# Editing a minibinder against a bacterial globin

The target is a globin domain-containing protein from bacteria.

Target sequence: MAGPEPKEIVLASLSRCAGKEGFISSFYLRFMAASPDIPPYFRKTDFEKQNKMLLRSLMLSVGAMNGDSVSLKELGERAKSHDREHLNVHPTLYPFWLDALAQTVRQYDDKWTPLIDEAWRKTFQHVIDYMSRRY

Starting binder: DDEDELEEFLSLLDEVVEAFLEFFKGNPEAEKVLKKLYKSIERSFKKVFKKAYKSDEDFPPELESLFEFIFFFLLFVALLLRD

Predicted structure:
Amino acid sequence: MAGPEPKEIVLASLSRCAGKEGFISSFYLRFMAASPDIPPYFRKTDFEKQNKMLLRSLMLSVGAMNGDSVSLKELGERAKSHDREHLNVHPTLYPFWLDALAQTVRQYDDKWTPLIDEAWRKTFQHVIDYMSRRY
Amino acid sequence: DDEDELEEFLSLLDEVVEAFLEFFKGNPEAEKVLKKLYKSIERSFKKVFKKAYKSDEDFPPELESLFEFIFFFLLFVALLLRD
Repeated sequence: MAGPEPKEIVLASLSRCAGKEGFISSFYLRFMAASPDIPPYFRKTDFEKQNKMLLRSLMLSVGAMNGDSVSLKELGERAKSHDREHLNVHPTLYPFWLDALAQTVRQYDDKWTPLIDEAWRKTFQHVIDYMSRRY
Repeated sequence: DDEDELEEFLSLLDEVVEAFLEFFKGNPEAEKVLKKLYKSIERSFKKVFKKAYKSDEDFPPELESLFEFIFFFLLFVALLLRD
């Protein structure tokens, strides 16, 4: 059975969806509407401090991704701690996130098929499993 | 101001996207996907902010929730592209 790997299917589908206006905002709005419990996870009292800390952590994460082995160890420990403290989204919300993503892909991928849907859900379930272990 | 919040979001978004583009430097497939995502995010949220601001509805995204949502999505895409 010759066929592209699920990751290749997802990347091609993502490229098609990202080329269409409204894909990201539709995904966001669908996720926020999936449960009344979701928006409160994204409201923080110290907005200015949280944004600065998140940006700093992102810049450190990118530096580590560039392959500095010492920075990788230090940032890995910081990113694990930071992810728990800053990203207060409980893993029980990740199925809502994935479903909102997959439904938005169905809306925006003009080549959508059940095989594409399966590839998206399978691939991003692996990402969700990775993130859940780091919670 | 609502316009100041939009510009702050776009500035933070640009910093995030530039960081990911630097990480994937030398990978043209990843750069292409990320640049498309950046344009899609920028256009989509300009429309969302303009619509919410114009109508004065109760559904403008808060900058923090929008930024955290975009950060999660970009991180997940980066993990997918890390190959």

All structures and effects described here are computed predictions, and binding has not been measured.

## Helix 3 and the globin's helices

What does F76M, in the binder's third helix, do? It is predicted to be strongly beneficial. The starting binder has no reliable placement, whereas this mutant settles with M76 against target W97, F124, V127 and I128. A flexible methionine may fit among these hydrophobic side chains where a rigid ring cannot. The mutant becomes the parent sequence, the baseline for further edits until something improves on it.

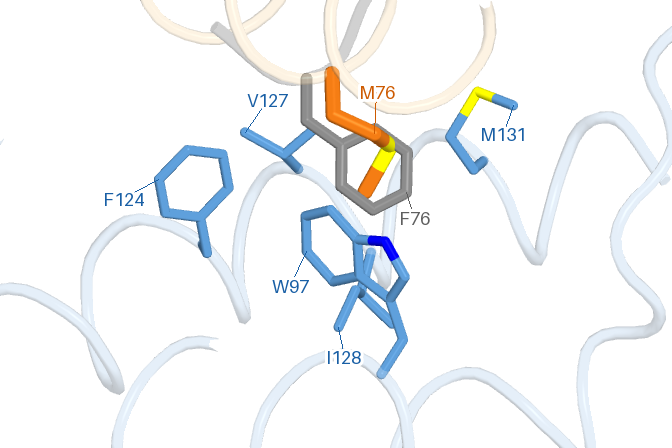
F76M near target W97, F124, V127 and I128, with the old side chain gray, the new one orange and target residues blue. Throughout, dashed lines are the polar contacts of just the one model drawn; some don't hold up in repeat predictions, and the text doesn't count them.

## Along helices 1 and 2

What about two new glutamates, A19E/S44E, in helices 1 and 2? The pair is expected to help, and joins the parent sequence. Binder S44 only grazes target I24, but E44 hydrogen bonds to S25 and the backbone of target G22 through S25. A target helix begins here, and its exposed amides should suit a carboxylate. Binder E19 finds no stable partner, so S44E is the likelier contributor, though neither is tested alone.

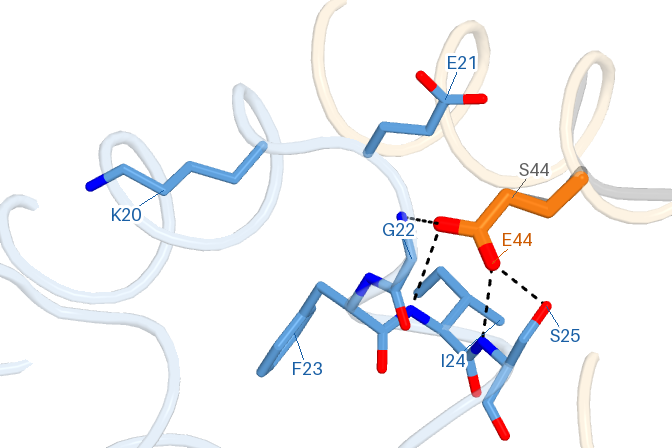
S44E beside target G22, F23, I24 and S25.

Can helices 1 and 3 take the polar pair V16Q/L66D? It is predicted to be strongly deleterious. Binder residue 16 shifts from target L58 to L55, while D66 stays against target Y28. Both edits put polar groups on largely nonpolar surfaces, probably shedding water with little in return.

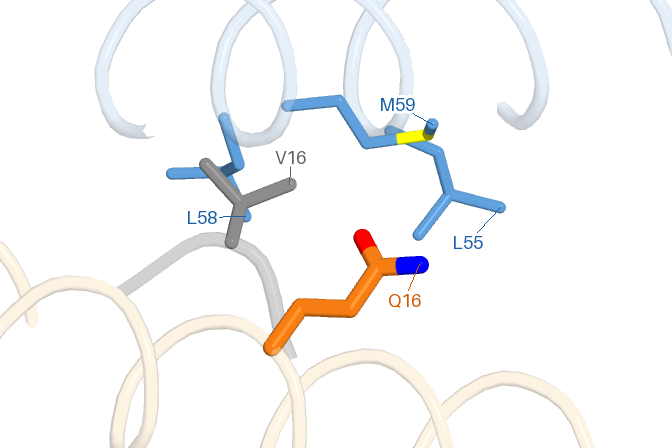
V16Q near target L55 and L58, with the old binder laid onto the new pose.

Does the extra carbon of V48I matter in helix 2? The edit is predicted to be neutral and is not kept. Either side chain only brushes target S25, suggesting a position at the rim.

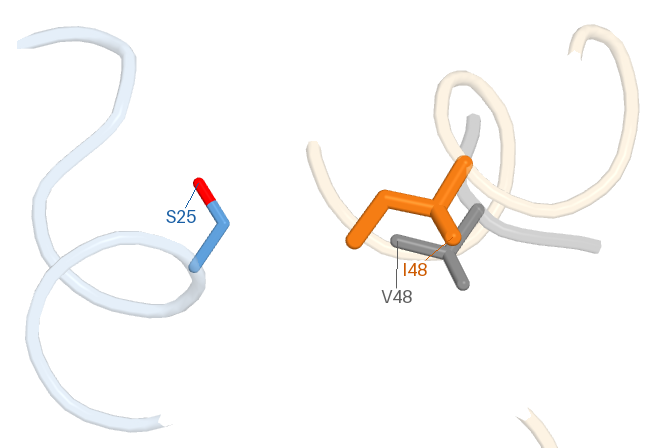
V48I beside target S25.

How does V16N/E19K/K47R fare across helices 1 and 2? It is expected to hurt badly. Binder N16, like Q16, leaves target L58 for L55, and K19 has no lasting contact. Binder R47 keeps its positive charge but loses the salt bridge to target E21. Either lost interaction could contribute.

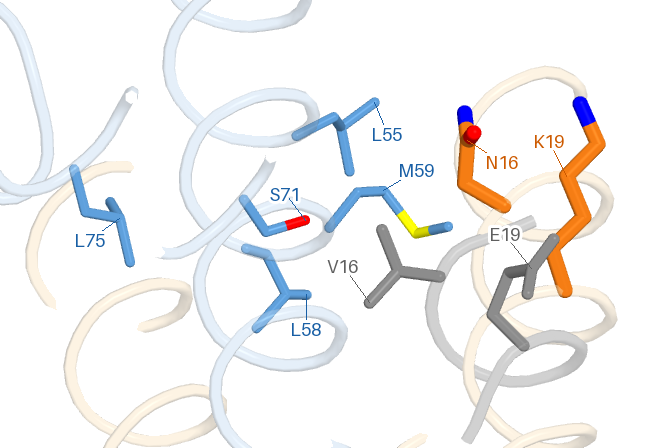
V16N and E19K with target L55, L58 and M59.

## Helix 3 and its flanking helices

What follows from F72Y/L81K in helix 3? The prediction is strongly deleterious, and the binder can no longer be placed reliably. In the parent sequence, F72 nestles among target L87, V89, Y94 and W97, while L81 rests on target L11. A hydroxyl or a charge may be costly in such hydrophobic surroundings.

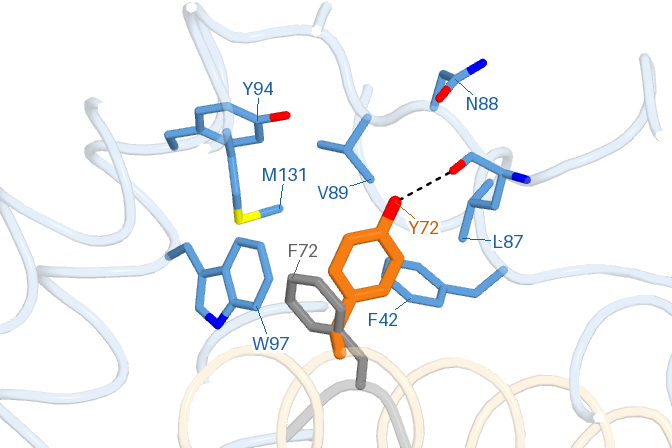
F72Y among target L87, V89, Y94 and W97.

And K36R/L37E/L79F, spanning helices 2 and 3? This mutant is expected to hurt greatly, again leaving no dependable pose. Beforehand, binder K36 hydrogen bonds to target S15, L37 skims target A18 and I24, and L79 lies against target V127, Y130 and M131. A buried charge at 37 or crowding at 79 is plausible, but there are no new contacts to check.

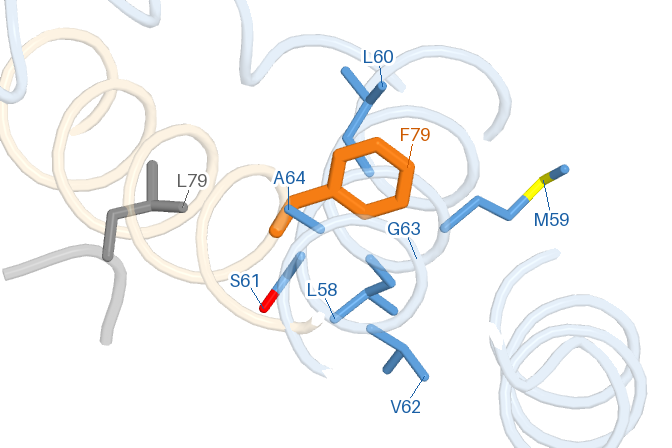
L79F laid onto the earlier design's pose, with target L58, S61 and V62.

What happens with L12T/F71Y/L81M in helices 1 and 3? Together they are predicted to be highly deleterious. Binder residue 12 moves from target L54 to K52 and L55, and residue 81 loses its backbone hydrogen bond to target K7. Binder Y71 reaches beyond target L54 to L55, L58 and L87, but leucine side chains offer its hydroxyl no partner. Wider contact need not mean a better fit.

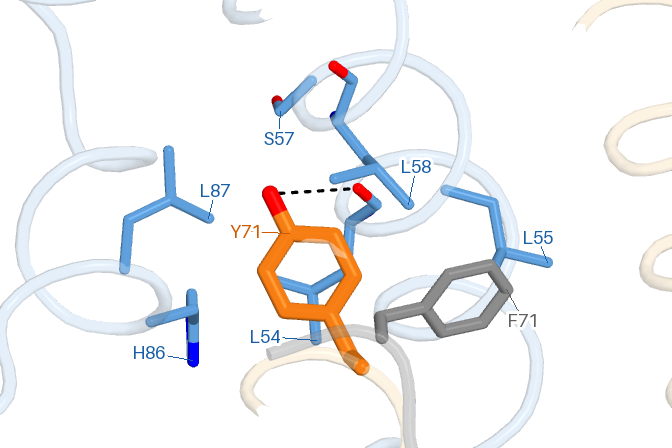
F71Y near target L54, L55, L58 and L87.

Is there room in helix 3 for A78L? The edit is expected to hurt. Leucine meets target V62 and M65, where alanine hardly reaches M65, but binder K36, S40 and E44 lose hydrogen bonds to the target backbone. The added bulk may lever helix 2 out of place.

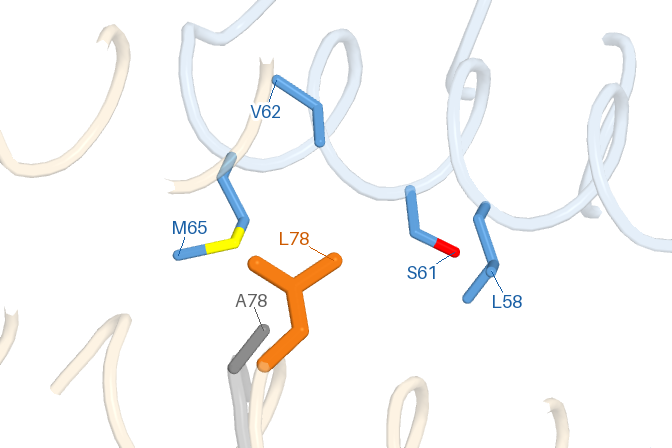
A78L beside target V62 and M65.

What does F24W/K47N bring to helices 1 and 2? A large deleterious effect is predicted. Binder residue 24 trades target M65 for V62, and neighboring binder F23 loses target M65 and N66. Uncharged N47 also cannot keep the salt bridge to target E21, so either edit could be responsible.

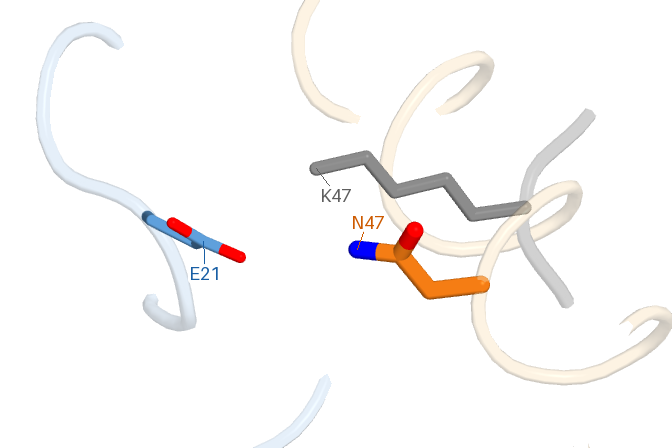
K47N beside target E21.

Does moving a branch, with L12I in helix 1, change anything? It is predicted to be neutral, leaving the parent sequence as it is. The side chain exchanges target L54 for N51, apparently an even trade.

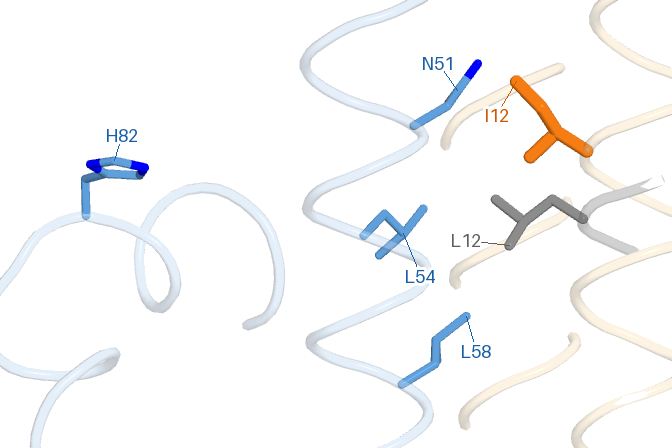
L12I near target N51 and L54.

How does helix 2 take two aromatics, L37W/K47Y? They are expected to hurt severely, and no clear pose emerges. Tryptophan may be too large for the space beside target A18 and I24, while tyrosine removes the charge that pairs with target E21.

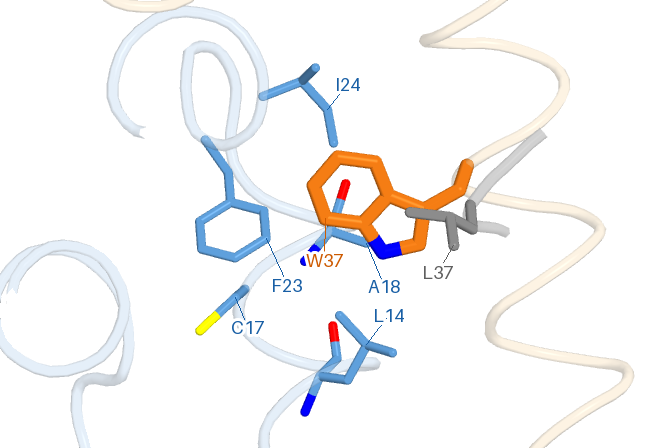
L37W laid onto the earlier design's pose, near target L14, A18 and I24.

## Around the target's G22 and F42

What comes of E44D/F71M, in helices 2 and 3? The pair is predicted to be beneficial and enters the parent sequence. Binder D44 keeps the hydrogen bonds to the backbone of target G22 through S25. Nearby, binder F45 now meets target I24 and S25, and binder R43 bonds to the backbone of target A18, as though the shorter acid draws helix 2 closer. Binder M71 stays on target L54 and may share the credit.

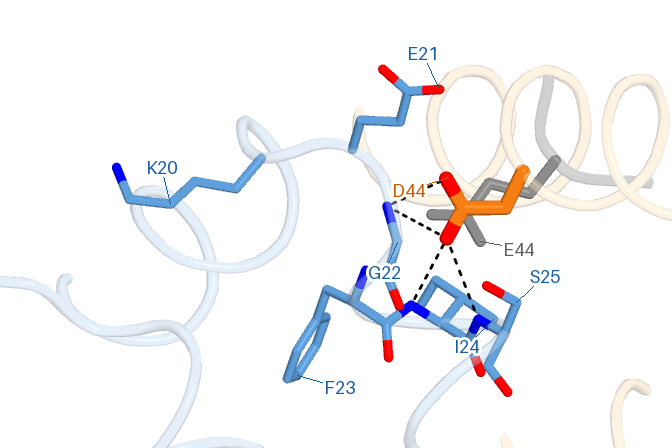
E44D beside target G22, F23, I24 and S25.

Where does E5Y/F72I, in helices 1 and 3, lead? It is expected to hurt. Binder Y5 gives up a salt bridge to target K44. Binder F72 spans target F42, V89, Y94 and W97, whereas I72 retains only V89, probably leaving this aromatic pocket underfilled.

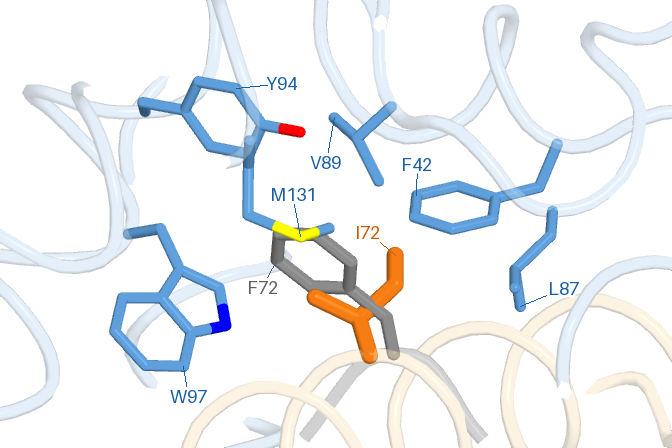
F72I among target F42, V89, Y94 and W97.

What about K36Y/D83Q, in helix 2 and at the binder's tail? The prediction is neutral, and neither edit is kept. Binder Y36 loses lysine's hydrogen bonds to target S15, and Q83 makes only glancing contacts. Those bonds may be dispensable, or offset by new packing such as binder V33 on target L11.

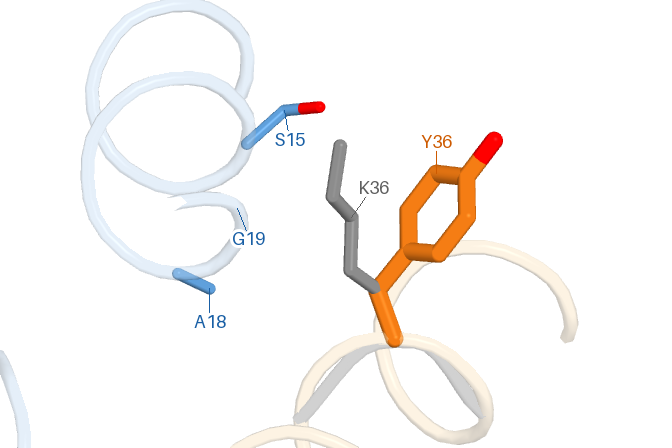
K36Y near target S15 and A18.

How does L12I fare alongside two helix 3 edits, as L12I/S65M/L66F? This combination is expected to help and becomes the parent sequence. Binder M65 replaces serine's hydrogen bonds with packing along target P39, F42 and R43. Binder F66 extends from target Y28 to I24 and S25, and I12 adds target F47. Since L12I alone is neutral in an earlier background, the larger nonpolar surfaces at 65 and 66 seem the likelier cause.

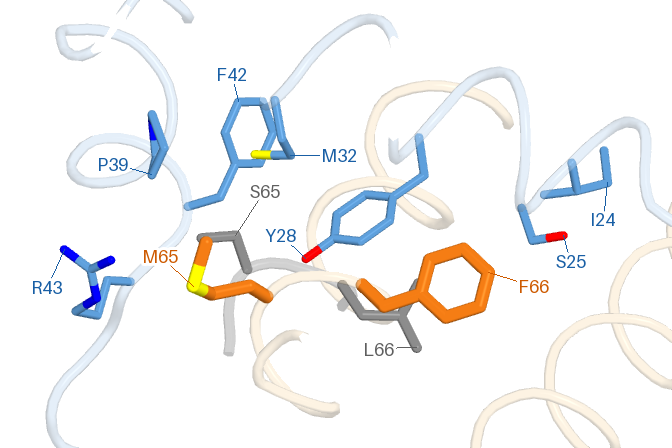
S65M and L66F with target I24, Y28, P39 and F42.

## The middle of helix 3

Is L75I, in helix 3, felt at the interface? It is predicted to be neutral and is not adopted. Isoleucine keeps target L58 but loses M131, a contact that apparently matters little from this position.

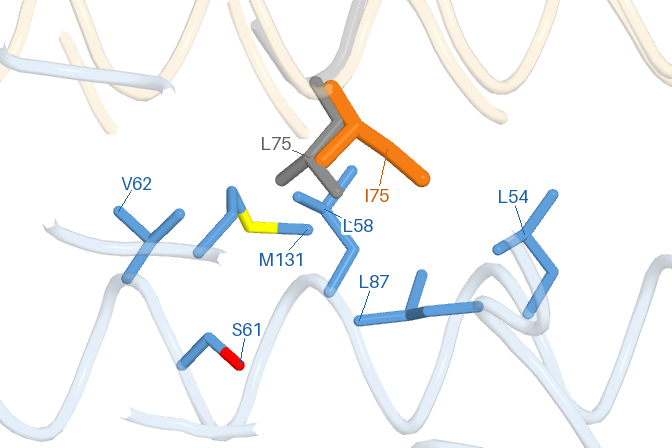
L75I near target L58 and M131.

What does V48Q/F69W do in helices 2 and 3? It is predicted to be strongly deleterious. Binder W69 keeps phenylalanine's partners, target F27, Y28, F31, M32 and F42, and adds I24, while Q48 settles against target S25. These contacts do not explain the decline, though the larger ring may strain the fit.

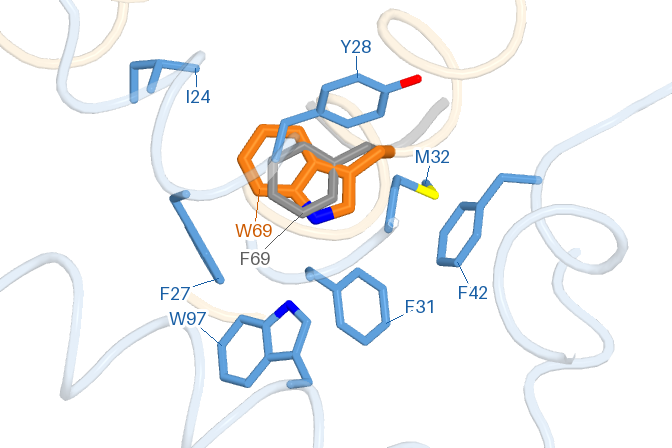
F69W among target F27, Y28, F31, M32 and F42.

## The whole interface

The best design carries L12I/A19E/S44D/S65M/L66F/F71M/F76M. It has a confidently modelled interface and is predicted to be far better than the start.

Final binder: DDEDELEEFLSILDEVVEEFLEFFKGNPEAEKVLKKLYKSIERDFKKVFKKAYKSDEDFPPELEMFFEFIMFFLLMVALLLRD

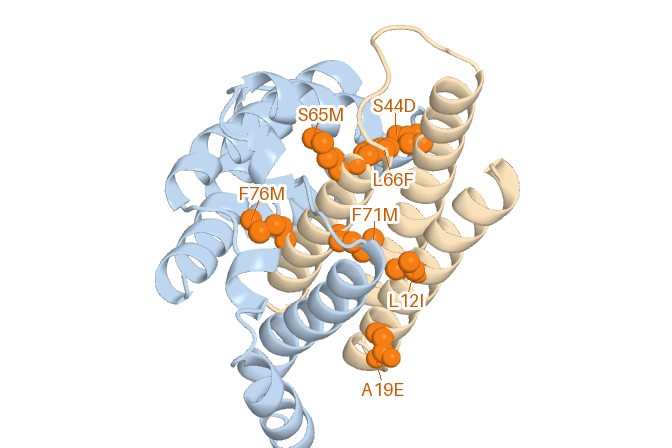
The final complex, with the target pale blue, the binder pale orange and side chains that differ from the start as orange spheres.

What does this target want? The predictions favor a hydrophobic helix 3, with methionine rather than phenylalanine at binder position 76, facing target W97 and V127. Binder F69 and F72 occupy aromatic surroundings, L79 and L81 continue the nonpolar face, and M65, F66 and M71 are favored within combinations. On helix 2, the preferred designs place an acid at 44, aspartate in the best, against the backbone of target G22 through S25, and keep K47 opposite target E21. On helix 1, they keep positions 12 and 16 nonpolar.

The predictions discourage enlarging binder A78 to leucine. Less certainly, because these edits come in groups, they also argue against polar residues at 16, charges at 37, 66 or 81, tyrosine at 71, replacing K47 or F72, and larger aromatics at 24, 37, 69 or 79.